Side-chain swaps in a minibinder against a YdhG-like domain-containing protein

The target was a YdhG-like domain-containing protein.

Target sequence: MGTVDDALADLPEPGRSCLRHVVAVARSVAPEATEGVSYGMPALKLDGKPLVGVVAAAKHLSIFPFSPAIVEAVAGRLDGYSLSKGTIRFTAEHPLPDSVVEEIVRRRLAEIRP

Starting binder sequence: DFFFFFYLTKEEAKEVVDILEEEFRRLGGETEEAKDAIQRIRNEVNDENYDEDINELVKILFRYLYEKLLEVIKNQ

Predicted structure:
């Protein structure tokens, strides 16, 4: 059990399963990534750098790609979702498509390993 | 321990990040990681749709910065 998995285990359903799925998709794209904490949030890490973080907040779940440029790049695929400059928000009732999570992770990999 | 903030308005969050940034500069502990965390907070705080979810995120980042600041103070 890793640091991210431990943090997600403490969440109530349905958010727990929803975020576990996001992390599973991210791991499928970046199987070398390790679990850790970045900037105080649970995050997958690669080469000592944060890959993606996940947050469960009052109204939403979020993926944090650690790159406003990536949020901007995928925004056109995210009609119906709420964004901040650094986060992409969703709910268990309206989850992110797997293909969008995959693109976020691929783009972040390219930033870490240009 | 700053973790007990219940809700910071957008303006309060801006003031807190300004104070933390100045303390890092004053104490000579402004690492690249601290600068990066400060910029991530400013990105969220300046979001036009500041809400409870952003408030929760910035408080996580504030706790991270506060703990780093305590490390700087301990090493003085």

All structures and binding effects described here came from computation, and none was measured.

The first mutant combined the binder swaps N43E, E44T and D53L, and the predicted verdict was a large loss of binding relative to the starting design. In the binder's third helix, N43 had rested against target K85, and E44 had hydrogen-bonded to target S84 and the backbone of G86. Binder D53, in the following loop, had hydrogen-bonded to the target backbone from A58 to H60 and to the H60 side chain. A leucine side chain cannot make such bonds, which may have contributed. However, the mutant could not be placed reliably on the target, and no single swap could be blamed.

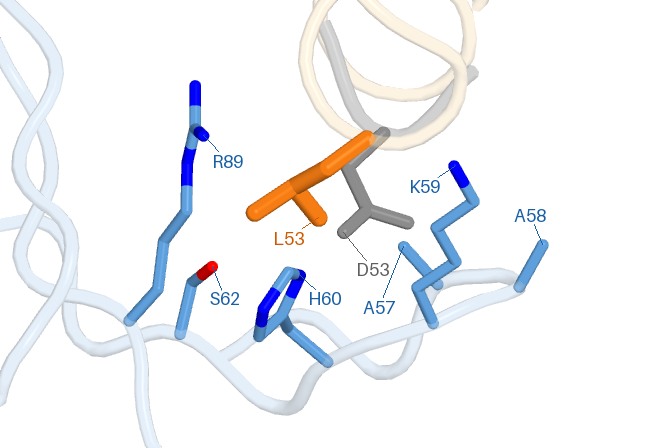
Binder swap D53L near target A57, A58, K59 and H60, with the mutant overlaid on the earlier pose (old side chain gray, new side chain orange, target residues blue). Dashes in these pictures mark polar contacts in a single prediction; only those that persist from model to model count as bonds in the text.

The D51N, I60V and Y64E mutant was predicted to lose much of the starting design's affinity. Binder loop residue D51 had formed a salt bridge with target R89, while I60 and Y64, in the fourth helix, had lain against target G40 and Y39, respectively. The swaps removed the bridging charge, shortened a hydrophobic side chain and replaced an aromatic ring with a carboxylate. Any of these could have been costly, but the modelled complex was too uncertain to show the new contacts.

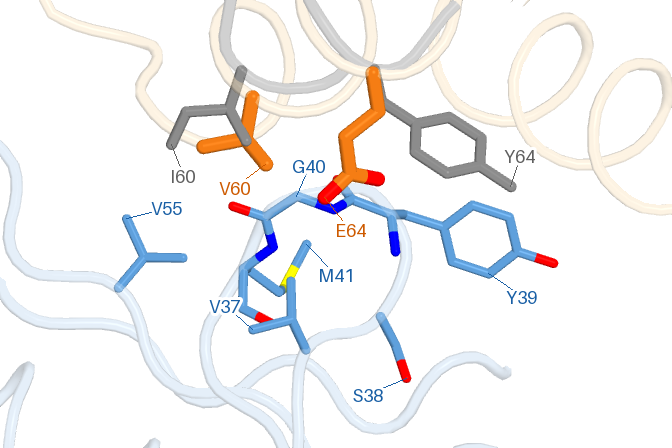
Binder swaps I60V and Y64E, overlaid on the earlier pose, near target S38, Y39, G40 and M41.

With R40Q, V45A and Y64F, the binder appeared in the prediction to bind less tightly than the starting design. In the third helix, binder R40 had stretched across target Y39, F64 and F66 and hydrogen-bonded to the F66 backbone, whereas binder V45 had made no lasting contact. Glutamine may have covered the aromatic patch less well, or alanine may have loosened the binder's own packing; Y64F removed only a hydroxyl. No dependable binding mode emerged to distinguish these possibilities.

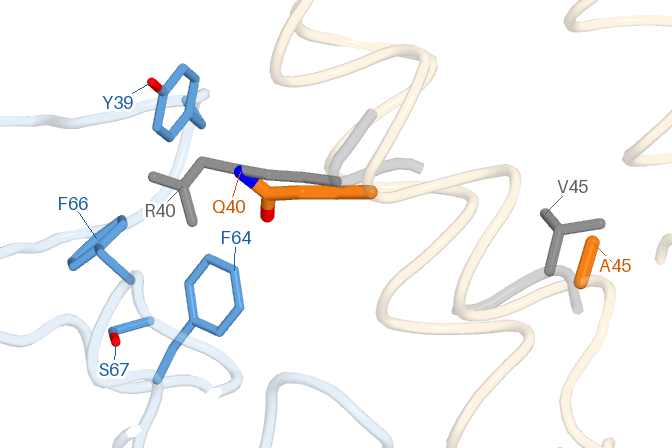
Binder swaps R40Q and V45A, shown with target Y39, F64, F66 and S67.

After E44K, D53K and I60T, modelled binding moved sharply downward, and the starting design remained the best design so far. The lysines reversed the charge of binder side chains that had hydrogen-bonded to the target loops around S84 and H60, and threonine put a smaller, more polar group where isoleucine had met target G40. A lysine side chain cannot stand in for a carboxylate as a hydrogen-bond acceptor, which offered a plausible explanation, although the mutant's position on the target was again unresolved.

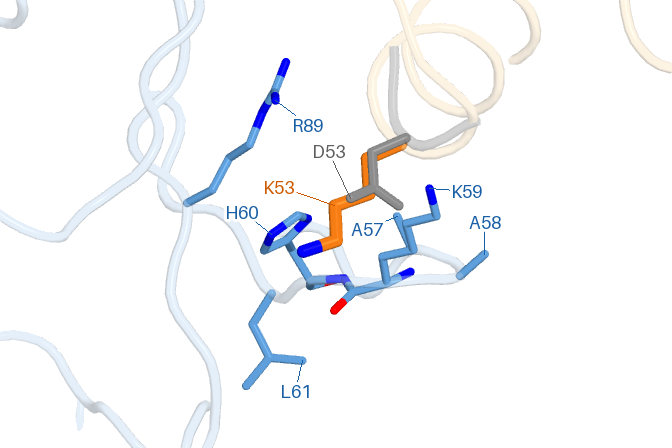
Binder swap D53K, overlaid on the earlier pose, near target A57 to L61 and R89.

With E23R, R40L and N55D, the binder was predicted to hold the target far more firmly. Position 23, in the binder's second helix, had no persistent target contact before or after. Binder L40 kept the arginine's contact with target F66 but not its other interactions, and the new loop aspartate, D55, grazed target S84, T87 and R89, where asparagine had found no regular partner. Elsewhere, a hydrogen bond to target Y39 came from the backbone of binder E33 instead of from D36, and binder N43 settled against target P68. Leucine plausibly suited the nonpolar ring of target F66, and aspartate the nearby hydroxyls and positive charge, but their contributions were not separated. All three swaps were carried forward in the best design so far.

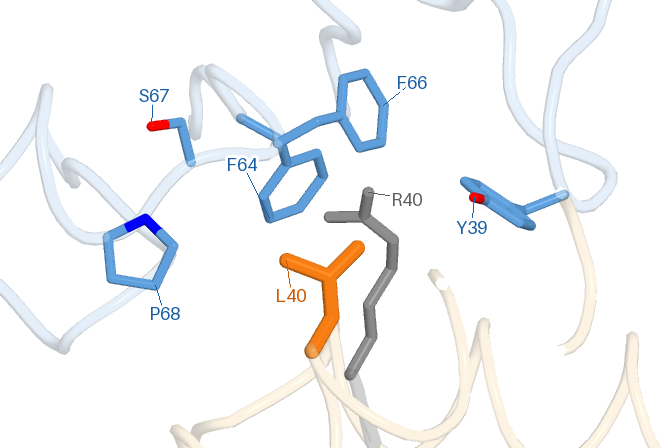
Binder swap R40L, shown with target Y39, F64, F66, S67 and P68.

The K35R swap was evaluated, and the computed verdict was neutral. Neither lysine nor arginine at this position in the binder's third helix engaged the target consistently, and the positive charge was preserved, so the interface probably sensed little difference. The swap was not kept.

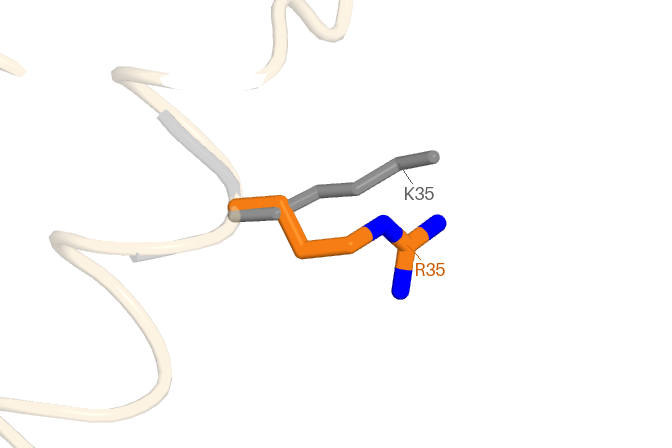
Binder swap K35R, with no target residue close enough to be drawn.

The G29A, D47L and K68Q mutant was expected to lose a great deal of affinity relative to the best design so far. Of these binder positions, only 47, in the third helix, met the target. Aspartate there had lain against target K85, and leucine touched both K85 and P68. Binder L40 also reached target Y39, but the hydrogen bonds from binder E33 to target Y39 and from binder E44 to target S84 disappeared, as did the contact between binder N43 and target P68. Removing a negative charge beside a lysine may have outweighed the added packing. Alanine in place of the flexible loop glycine could also have strained the binder.

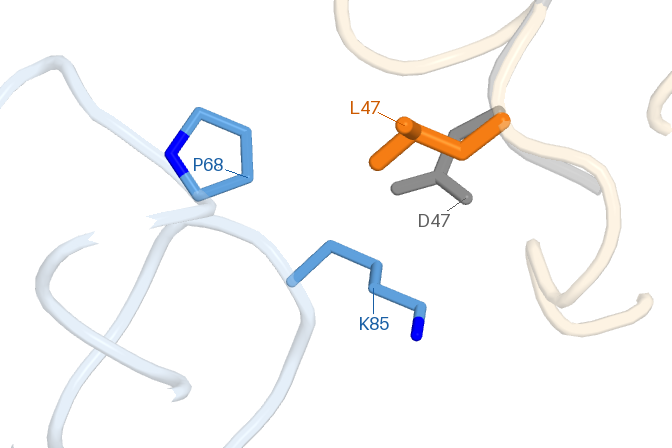
Binder swap D47L near target P68 and K85, with the old binder overlaid on the new pose.

With L40K alone, the modelled binder appeared to bind less tightly, so leucine was retained. Lysine left target F66 and leaned on Y39 instead. Hydrogen bonding to target Y39 rearranged, with binder D36 joining in and binder E33 now bonding to that residue's backbone. Meanwhile, binder N43 and I60 lost their contacts with target P68 and Y39, respectively. This single swap suggested that position 40 was better served by a branched, nonpolar side chain against target F66 than by a long, charged one.

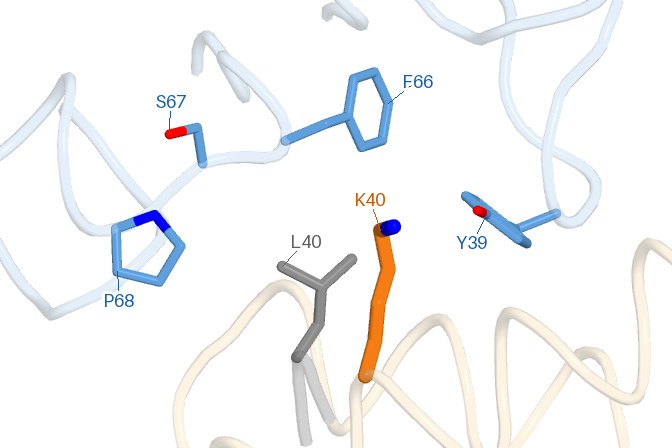
Binder swap L40K, shown with target Y39, F66, S67 and P68.

According to the model, binding after E44I moved upward relative to the best design so far. In the binder's third helix, glutamate had hydrogen-bonded to target S84 and the G86 backbone, whereas isoleucine nestled against target P68 and K85. Binder D55 gained hydrogen bonds to target S84 and the K85 backbone, and binder D47 formed a salt bridge with that lysine. Some interactions of binder E33, N43 and I54 were lost, with target Y39, P68 and R89, respectively. A likely reading was that isoleucine supplied nonpolar surface for the proline ring and the lysine's hydrocarbon stem, while D55 took over the polar role. E44I was carried forward.

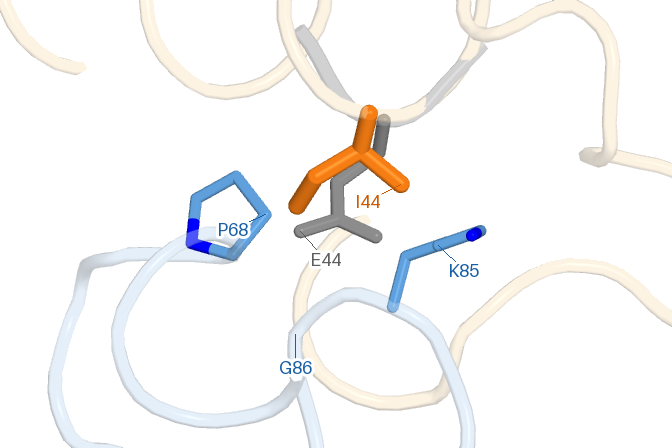
Binder swap E44I near target P68, K85 and G86, with the old binder overlaid on the new pose.

With Y64F, the binder was computed to hold the target about as firmly as before. Both rings at this fourth-helix position rested on target Y39, which suggested that the binder's tyrosine hydroxyl was dispensable. A hydrogen bond appeared between binder E33 and the backbone of target Y39 without evident benefit, and the swap was not adopted.

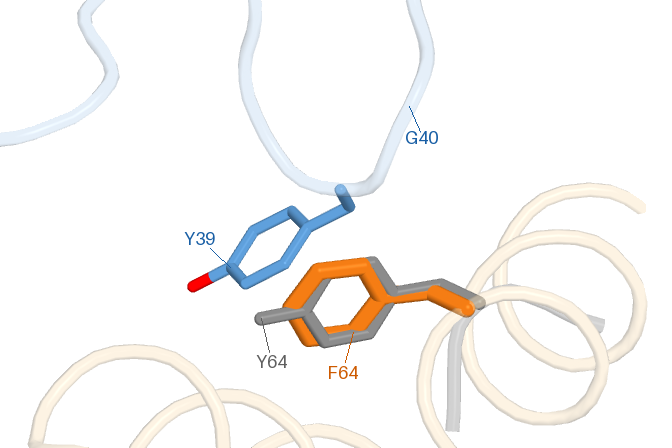
Binder swap Y64F, shown with target Y39 and G40.

For Y50H, the predicted verdict was neutral. The tyrosine in this binder loop had only brushed target K85, and histidine made no sustained contact. So marginal an interaction was apparently worth little, and the best design so far kept Y50.

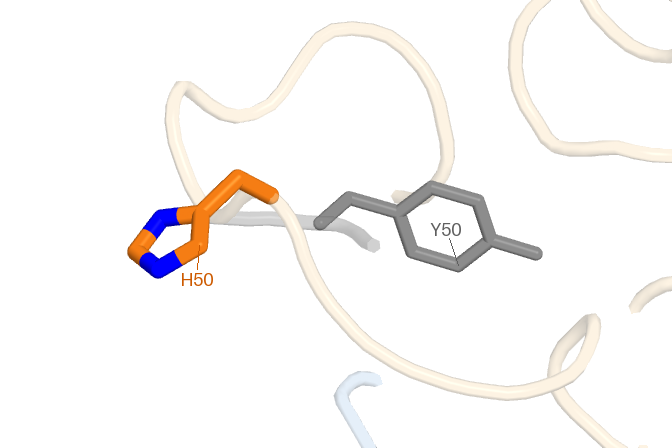
Binder swap Y50H, with the old binder overlaid on the new pose and no target residue near enough to be drawn.

The E48M mutant was predicted to gain affinity and became the best design so far. Glutamate, in the loop just after the binder's third helix, had no stable partner on the target, and methionine made only glancing contact with target K85. The salt bridge from binder D47 to that lysine was lost, along with the contact between binder L57 and target G86. These contacts did not explain the improvement.

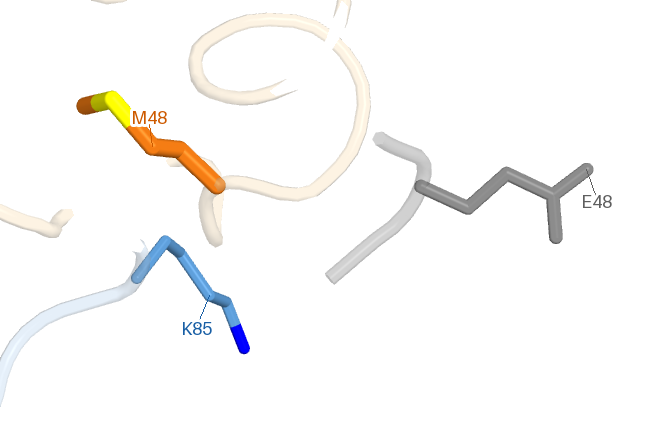
Binder swap E48M near target K85, with the old binder overlaid on the new pose.

With E30M, Y64F and L70I, the binder appeared in the model to bind about as tightly as the best design so far. Binder positions 30, in a loop, and 70, in the fourth helix, had no regular contact with the target in either form, and the ring at binder position 64 stayed against target Y39. Exchanging glutamate for methionine therefore did not seem to help everywhere. None of the swaps was kept.

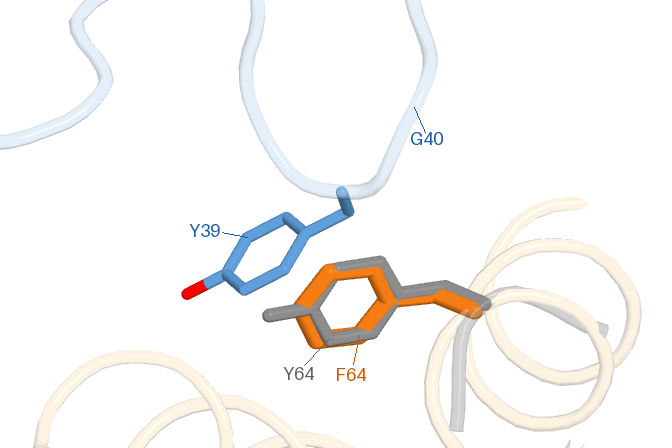
Binder swap Y64F beside target Y39 and G40.

After F6K, Y64F and K68Q, computed binding moved neither up nor down appreciably, and the mutant was set aside. Binder positions 6, in the first helix, and 68, in the fourth, remained without steady partners, while the new phenylalanine preserved the contact with target Y39. Binder D55 picked up a hydrogen bond to the backbone of target T87, but no net advantage followed.

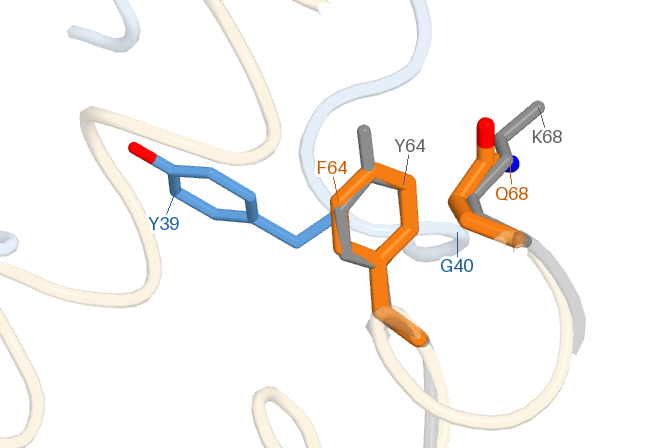
Binder swaps Y64F and K68Q, shown with target Y39 and G40.

With Y64F alone, now in the design carrying M48, the binder was predicted to hold the target just about as firmly. The ring again lay on target Y39, supporting the inference that the aromatic surface mattered more than the hydroxyl. It also made Y64F a less likely cause of the earlier predicted loss alongside R40Q and V45A, although that mutant had a different background. Tyrosine was retained.

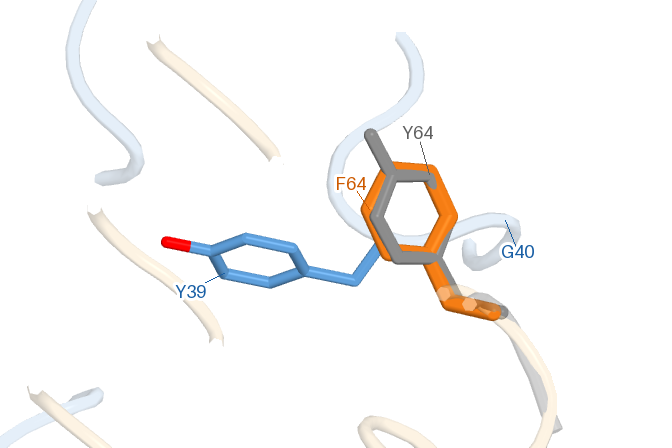
Binder swap Y64F next to target Y39 and G40.

K68Q was evaluated on its own, and the modelled verdict was neutral, so it was not carried forward. Neither side chain at this position in the binder's fourth helix made lasting contact with the target. By inference, the large predicted loss with G29A, D47L and K68Q more probably arose from one or both of the other swaps.

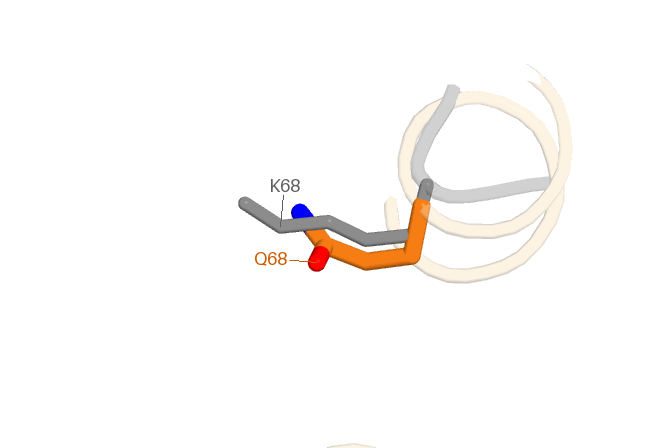
Binder swap K68Q, with no target residue within drawing range.

The best design overall carried E23R, R40L, E44I, E48M and N55D. It was predicted to bind far better than the starting design, and its interface was modelled with confidence.

Final binder sequence: DFFFFFYLTKEEAKEVVDILEERFRRLGGETEEAKDAIQLIRNIVNDMNYDEDIDELVKILFRYLYEKLLEVIKNQ

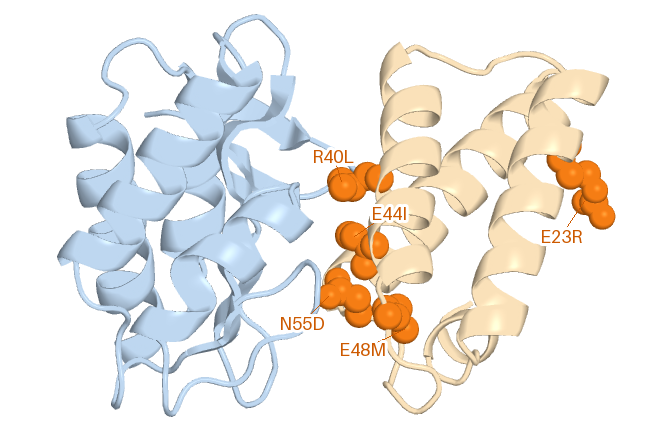
The whole final complex, with the target pale blue, the binder pale orange and the side chains that differ from the start as orange spheres.

Taken together, the predictions favored a binder that covered the target's aromatic patch with mostly nonpolar side chains from its third and fourth helices. Leucine at binder position 40, against target F66, and isoleucine at 44, against target P68, were each supported by a single-swap comparison. Binder L57 lay on target F64 and F66, and binder I60 on target M41 and F64. Binder E33, A37, L61 and Y64 surrounded target Y39, with tyrosine and phenylalanine serving about equally at binder position 64.

Beside that patch, the favored design presented acidic side chains to the target's polar groups, although these were not tested singly. Binder D55 hydrogen-bonded along the target loop from S84 to T87, binder E56 bonded to target H60 and S62 and paired with R89, and binder D47 rested against target K85. Methionine was preferred to glutamate at binder position 48, for reasons that remained unclear.

The predictions disfavored lysine in place of leucine at binder position 40. They also disfavored combinations that removed aspartate from binder position 47 or 53, or that shrank I60 and put a charge at 64, though the individual causes were not isolated. Swaps away from the interface, such as K35R and K68Q, brought no predicted benefit on their own.